# A helical minibinder against a Halobacillus nucleotidyltransferase domain

A phenylalanine stood near one end of an acidic helix on the target, a nucleotidyltransferase domain-containing protein from Halobacillus. Two helices of a 77-residue minibinder lay against that surface. Every structure and binding verdict here came from computation rather than experiment.

Target: MIPISIIEQITIIADNFSTIDRILLFGSRAYGDHQEDSDIDLAVIAPRMQQFEWLDFSDEIEDKVETLLSIDLIKWEGAPETLQQEINNCYQIVYSRN

Starting binder: MSRRQRRRQRLLRLLLRRRRLKRRFRRKARPLRLELRRAYLALKAGGISKETYNRVYRRIMAEYKAAYRAYKRAVAQ

Predicted structure:
């Protein structure tokens, strides 16, 4: 789980990147077995996103999301199939483009 | 100061140290990001070839990944 304020900040940023389809929370915070200092693990679904956009998005997340926790981003399309299956088994939707 | 307070203080100092290391990494990464963006825009505008873009891309990503690995090593210390 992550605070609503963090979800709202991520949404504001993601809306500026038209190539982002969805963002999923996974890992210990999606399972609910995390520690206070556990990372925020996010999978970004963006099949048309260029590498420079990915770096820009990553930097905006680090710059503008107000948290001391590490936010670890992965691009869904580049993740190994086993990781994709793990995420599909337990995730929470953080962002979905309308 | 209680044992619980000392644990919370140590956690806070750890998180703040990680934040400072991340800011240092971001400062180092910024020119690489901007250069990659400029190269992509030049490619799309016909100002450079795809071959030239790929050379620039590979160099920038190698430097970016090296900086990222150094940052993660520092966080682990």

The binder's first helix ran from the target's loop residue L68, past the acids E62, D63, D59 and D56, to the phenylalanine, F52. Its second helix met the target's Q51 and L55. Each step made several replacements in the parent, the best binder up to that point.

## The F52 end and the acidic helix

With R18H+R37M+Y57E, the binder's predicted hold on the target was essentially unchanged, and the parent stayed. M37 rested against the target's F52 as arginine had, while E57 only grazed its Q51. The pose shifted, trading contacts with the target's E36 and D37 for hydrogen bonds to its E62.

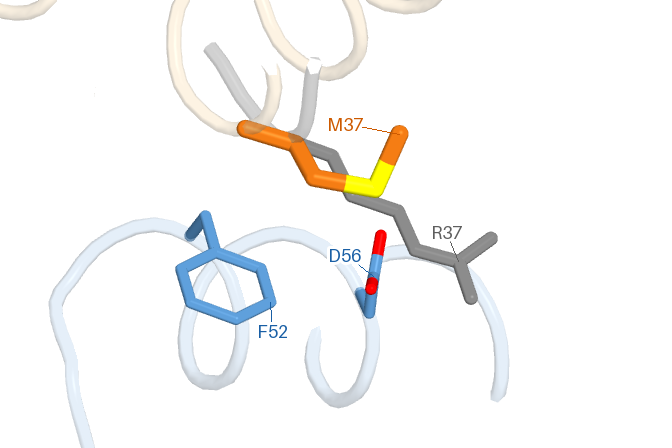
R37M beside the target's F52 and D56, with the old side chain gray, the new one orange and target residues blue. Throughout, dashed lines are the polar contacts of just the one model drawn; a bond that most other predictions lack is treated as absent in the text.

L15F+R19K+L36M was expected to lower affinity sharply, and the variant could not be placed reliably. The binder's L15 and R19 had covered the target's L68, and L36 its Q51 and F52, so either end might have been disturbed.

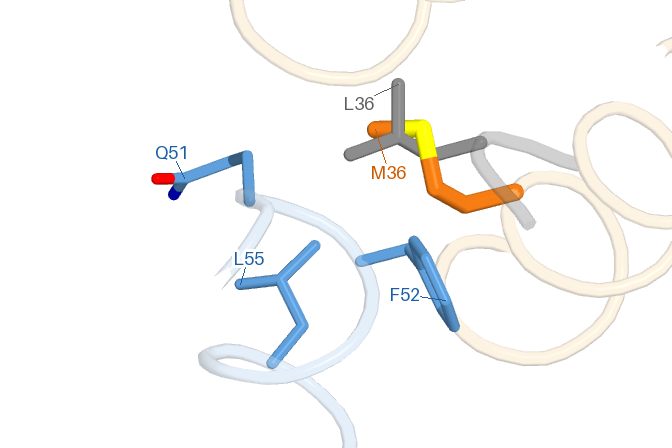
L36M with the target's Q51, F52 and L55.

Following R18N+R26Y+M61T, modelled binding was badly impaired, with no dependable pose. Tyrosine could not reproduce R26's salt bridges to the target's D59 and D63, and threonine had less reach than M61 toward its Q51. Neither could be blamed individually.

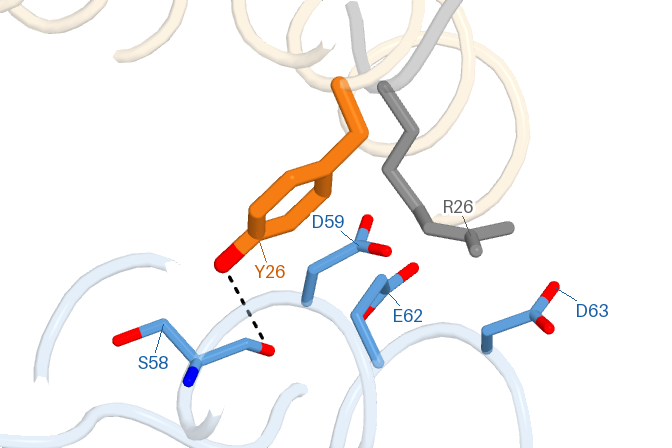
R26Y with the target's S58, D59, E62 and D63.

R18H+Y57E+Y71F was a stronger predicted binder and became the parent. H18 made no steady contact, E57 lay against the target's Q51, and F71 brushed its E62. The pose again left the target's E36 and D37. The binder's K22 gained a hydrogen bond to the E62 backbone, its M61 reached L55, and its K72 bonded to S70. Since the first step shared two of these replacements, the advantage presumably came from keeping R37, introducing F71, or both.

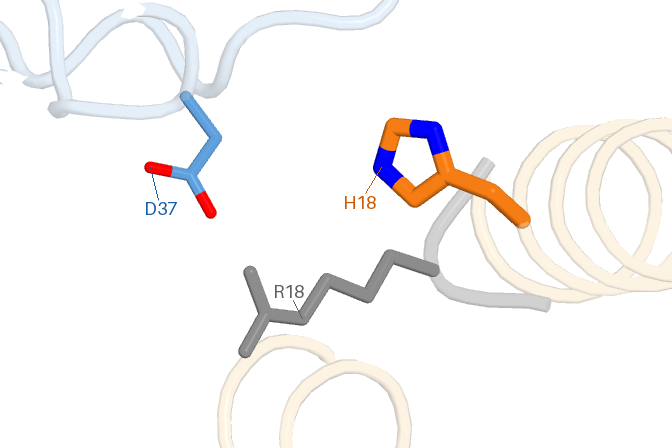
R18H near the target's D37.

With K22L+L36S+E57I, the computed hold loosened drastically and the pose became uncertain. Leucine could not donate K22's hydrogen bond to the target's E62 backbone, and serine offered little to replace L36's packing against its Q51, F52 and L55.

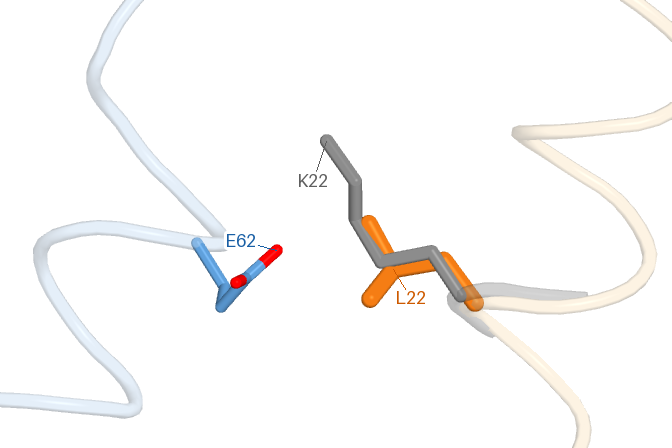
K22L by the target's E62, with the variant laid onto the parent's pose.

## Around D59 and D63

R8A+R23Q+R26L+Y40F was expected to raise affinity, and all four replacements were carried forward. L26 gave up arginine's salt bridges but lay against the same target residues, D59 and D63, while the binder's Y64 gained packing and a hydrogen bond with D59. Perhaps the shorter leucine made room for it. F40 kept tyrosine's contacts with the target's Q50 and F52, Q23 skimmed its D63, and A8 stayed clear. The binder's K72 lost a salt bridge to the target's D72. Even on this acidic surface, more positive charge was not automatically favored.

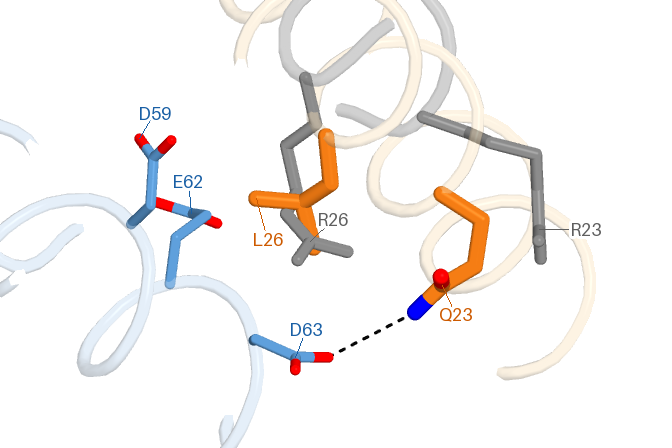
R26L and R23Q with the target's D59, E62 and D63.

Following L26N+R33H+R37F+F40S, predicted binding fell steeply, leaving no credible placement. Histidine was too short and too weakly charged to be likely to preserve R33's salt bridges to the target's D56 and D59. Serine also removed the ring that had covered its Q50 and F52.

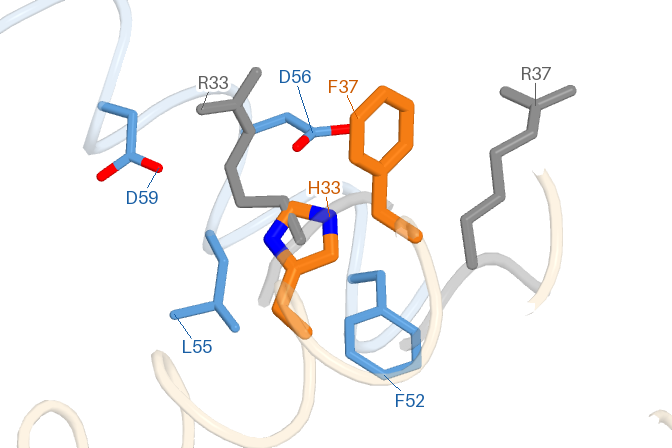
R33H and R37F with the target's F52, L55, D56 and D59.

H18L+K22Y+Q23K+Y64W was a far weaker binder in the calculation, without a trustworthy pose. It removed two of the parent's hydrogen-bonding groups: the K22 amine at the target's E62 backbone and the Y64 hydroxyl at its D59. Tryptophan may also have been too bulky beside the target's L55.

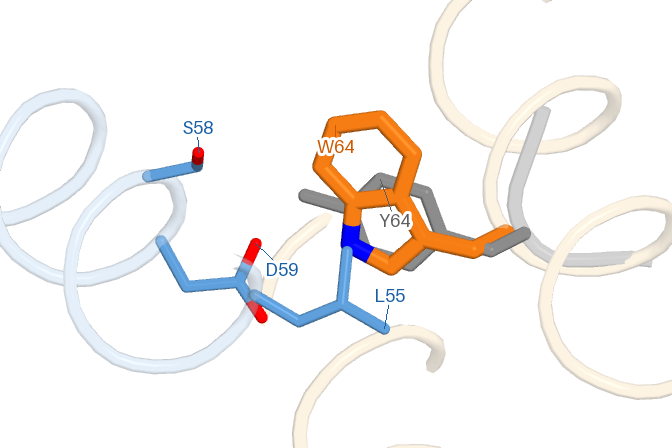
Y64W by the target's L55, S58 and D59, with the variant laid onto the parent's pose.

## The L68 loop and the binder's second helix

With L14F+H18Q+E57K, the predicted hold weakened greatly, and no pose was convincing. In the parent, H18 had by now settled against the target's L68, which L14 only grazed. Losing that ring, or reversing the charge facing the target's Q51, might have mattered.

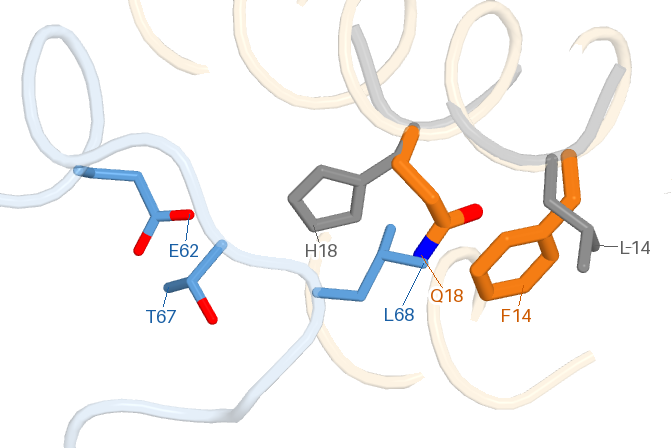
H18Q and L14F by the target's E62, T67 and L68, with the variant laid onto the parent's pose.

R37L+Y64F+F71H was expected to cut affinity severely, and its position on the target was unresolved. Phenylalanine kept Y64's ring but lacked the hydroxyl that bonded to the target's D59. That was a plausible cause, although the residues against its F52 and E62 changed too.

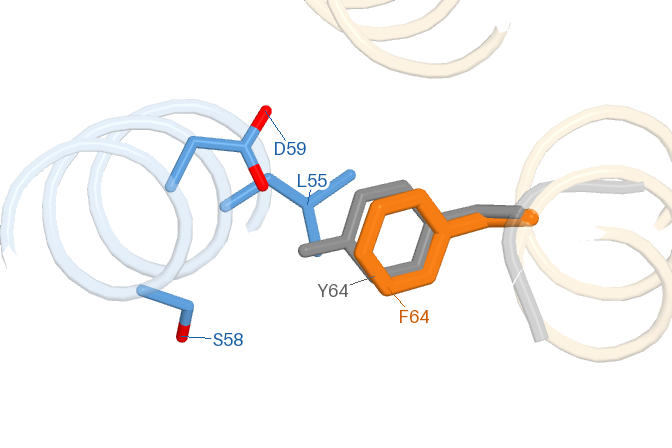
Y64F by the target's L55, S58 and D59, with the variant laid onto the parent's pose.

## The middle of the site and its flanks

Following L14M+L26A+A29Q, modelled binding was impaired. Neither M14 nor A26 held a steady contact, so L26's packing against the target's D59 and D63 was gone. Q29 formed a hydrogen bond to D59, but the binder's Y64 lost both its bond and its packing there. The glutamine may have displaced a more useful partner.

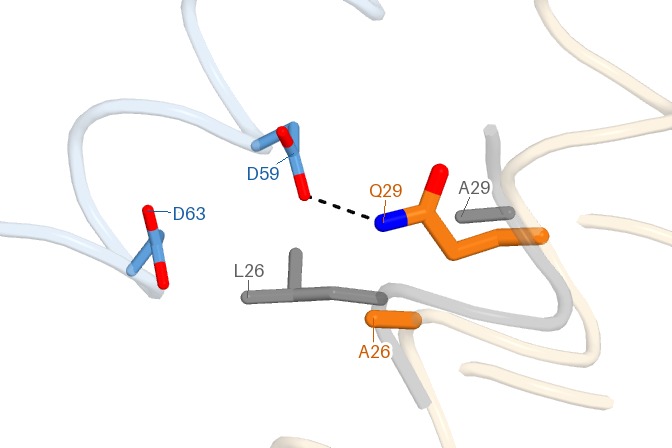
L26A and A29Q with the target's D59 and D63.

H18M+F25Q+E57Q was a much weaker predicted binder. M18 lost histidine's contact with the target's L68, Q57 only brushed its Q51, and Q25 stayed as marginal at its D59 as phenylalanine had been. Contact thinned at both ends, though that seemed modest for so large a drop.

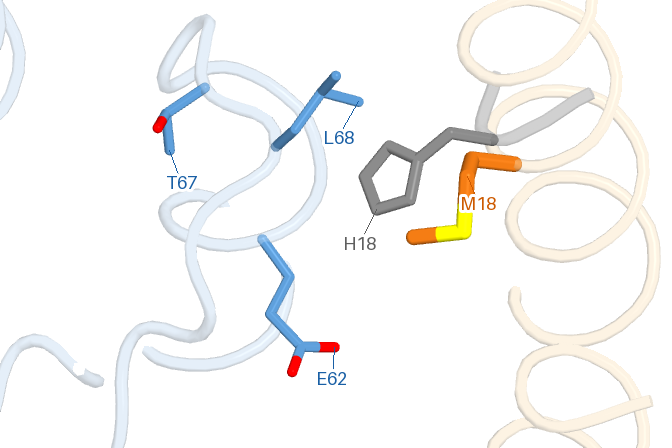
H18M with the target's E62, T67 and L68.

With K22Y+F25V+R37Y+F40K, the computed hold slackened dramatically and no reliable pose emerged. The K22 bond to the target's E62 backbone was again forfeited, while two binder residues against its F52 changed, with charged lysine replacing the F40 ring.

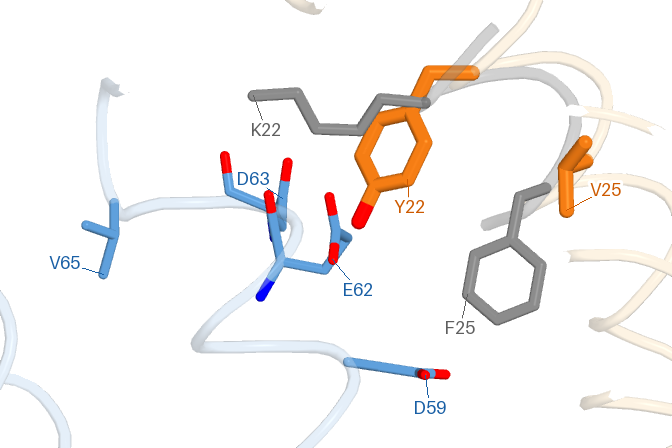
K22Y and F25V by the target's D59, E62, D63 and V65, with the variant laid onto the parent's pose.

R7P+L15I+R37A+E51A was expected to lower affinity greatly. I15 still met the target's L68 and A37 its F52, while binder positions 7 and 51 stayed out of contact. The binder's R30 gained a salt bridge to the target's D63, but R33 and Y64 lost their packing against D59. That loosening, or proline disturbing the first helix, may have contributed.

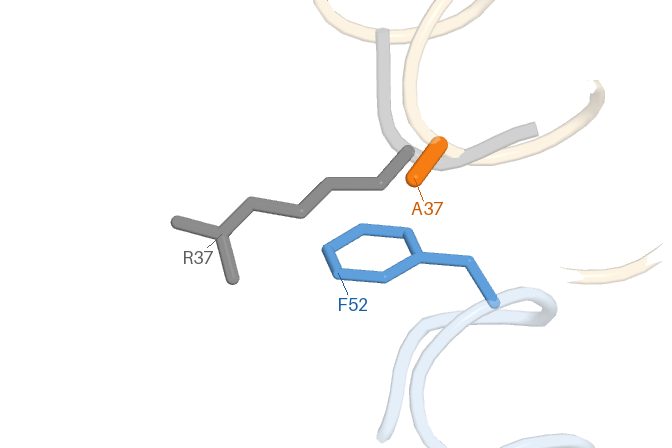
R37A with the target's F52.

Following L11M+Q23K+L26I, predicted binding was far poorer. I26 kept leucine's contacts with the target's D59 and D63, M11 still grazed its L68, and K23 lost only a faint touch on D63. The binder's K22 even gained a hydrogen bond to the target's V65 backbone. The contacts did not explain this loss.

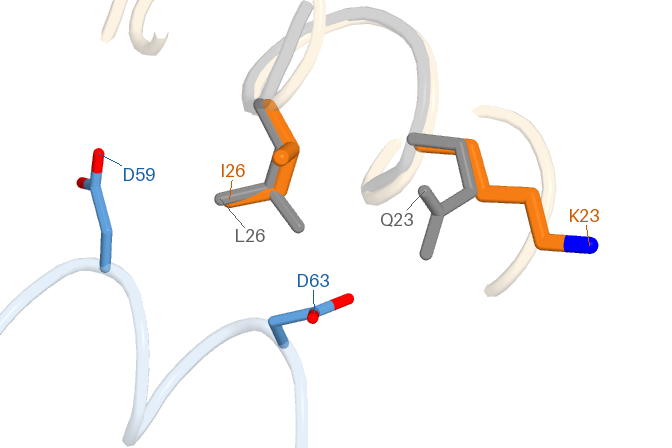
L26I and Q23K with the target's D59 and D63.

Q5G+L15R+F71Y was a stronger predicted binder and became the parent. Restoring tyrosine at binder position 71 kept the ring against the target's E62 and added a hydrogen bond to it. R15 covered the target's L68 as leucine had, presumably using its aliphatic stem, and G5 made no steady contact. The new bond was the most visible gain, though it was not tested alone.

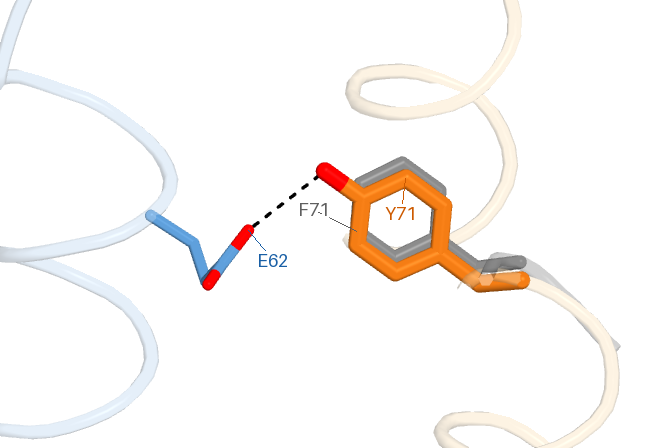
F71Y with the target's E62.

## The interface as a whole

That last parent was the best design overall, predicted to bind far better than the start and modelled with a confident interface. It carried Q5G+R8A+L15R+R18H+R23Q+R26L+Y40F+Y57E.

Final binder: MSRRGRRAQRLLRLRLRHRRLKQRFLRKARPLRLELRRAFLALKAGGISKETYNRVERRIMAEYKAAYRAYKRAVAQ

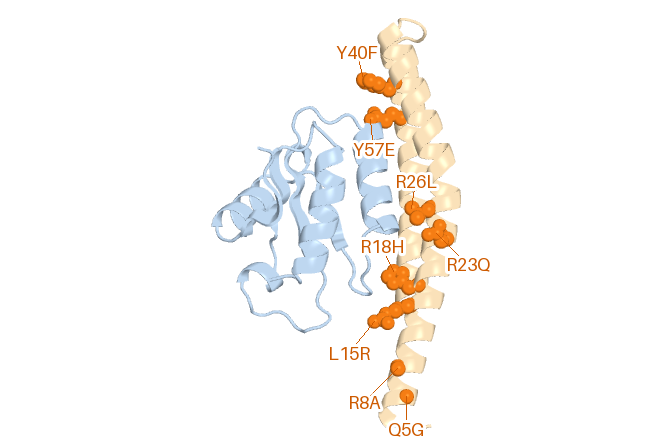
The whole final complex, with the target pale blue, the binder pale orange and side chains that differ from the start as orange spheres.

The predictions favored nonpolar cover at both ends of the site. The binder's L36, F40 and the stem of R37 surrounded the target's F52, with M61 against Q51 and L55, and E57 against Q51. At the far end, the target's L68 took the binder's H18 ring and either leucine or arginine at position 15.

Along the acidic helix, the predictions favored well-placed donors over sheer charge. The binder's R33 bridged D56 and D59, Y64 bonded to D59, and L26 lay against D59 and D63. The target's E62 received the binder's K22 at its backbone, the Y71 hydroxyl and a salt bridge from K72.

Because replacements always came in groups, the cautions remained inferences. The predictions argued against replacing the binder's K22, R33 or Y64, putting small or charged residues at position 40, exchanging L26 for alanine, asparagine or isoleucine, or adding a competitor for the target's D59.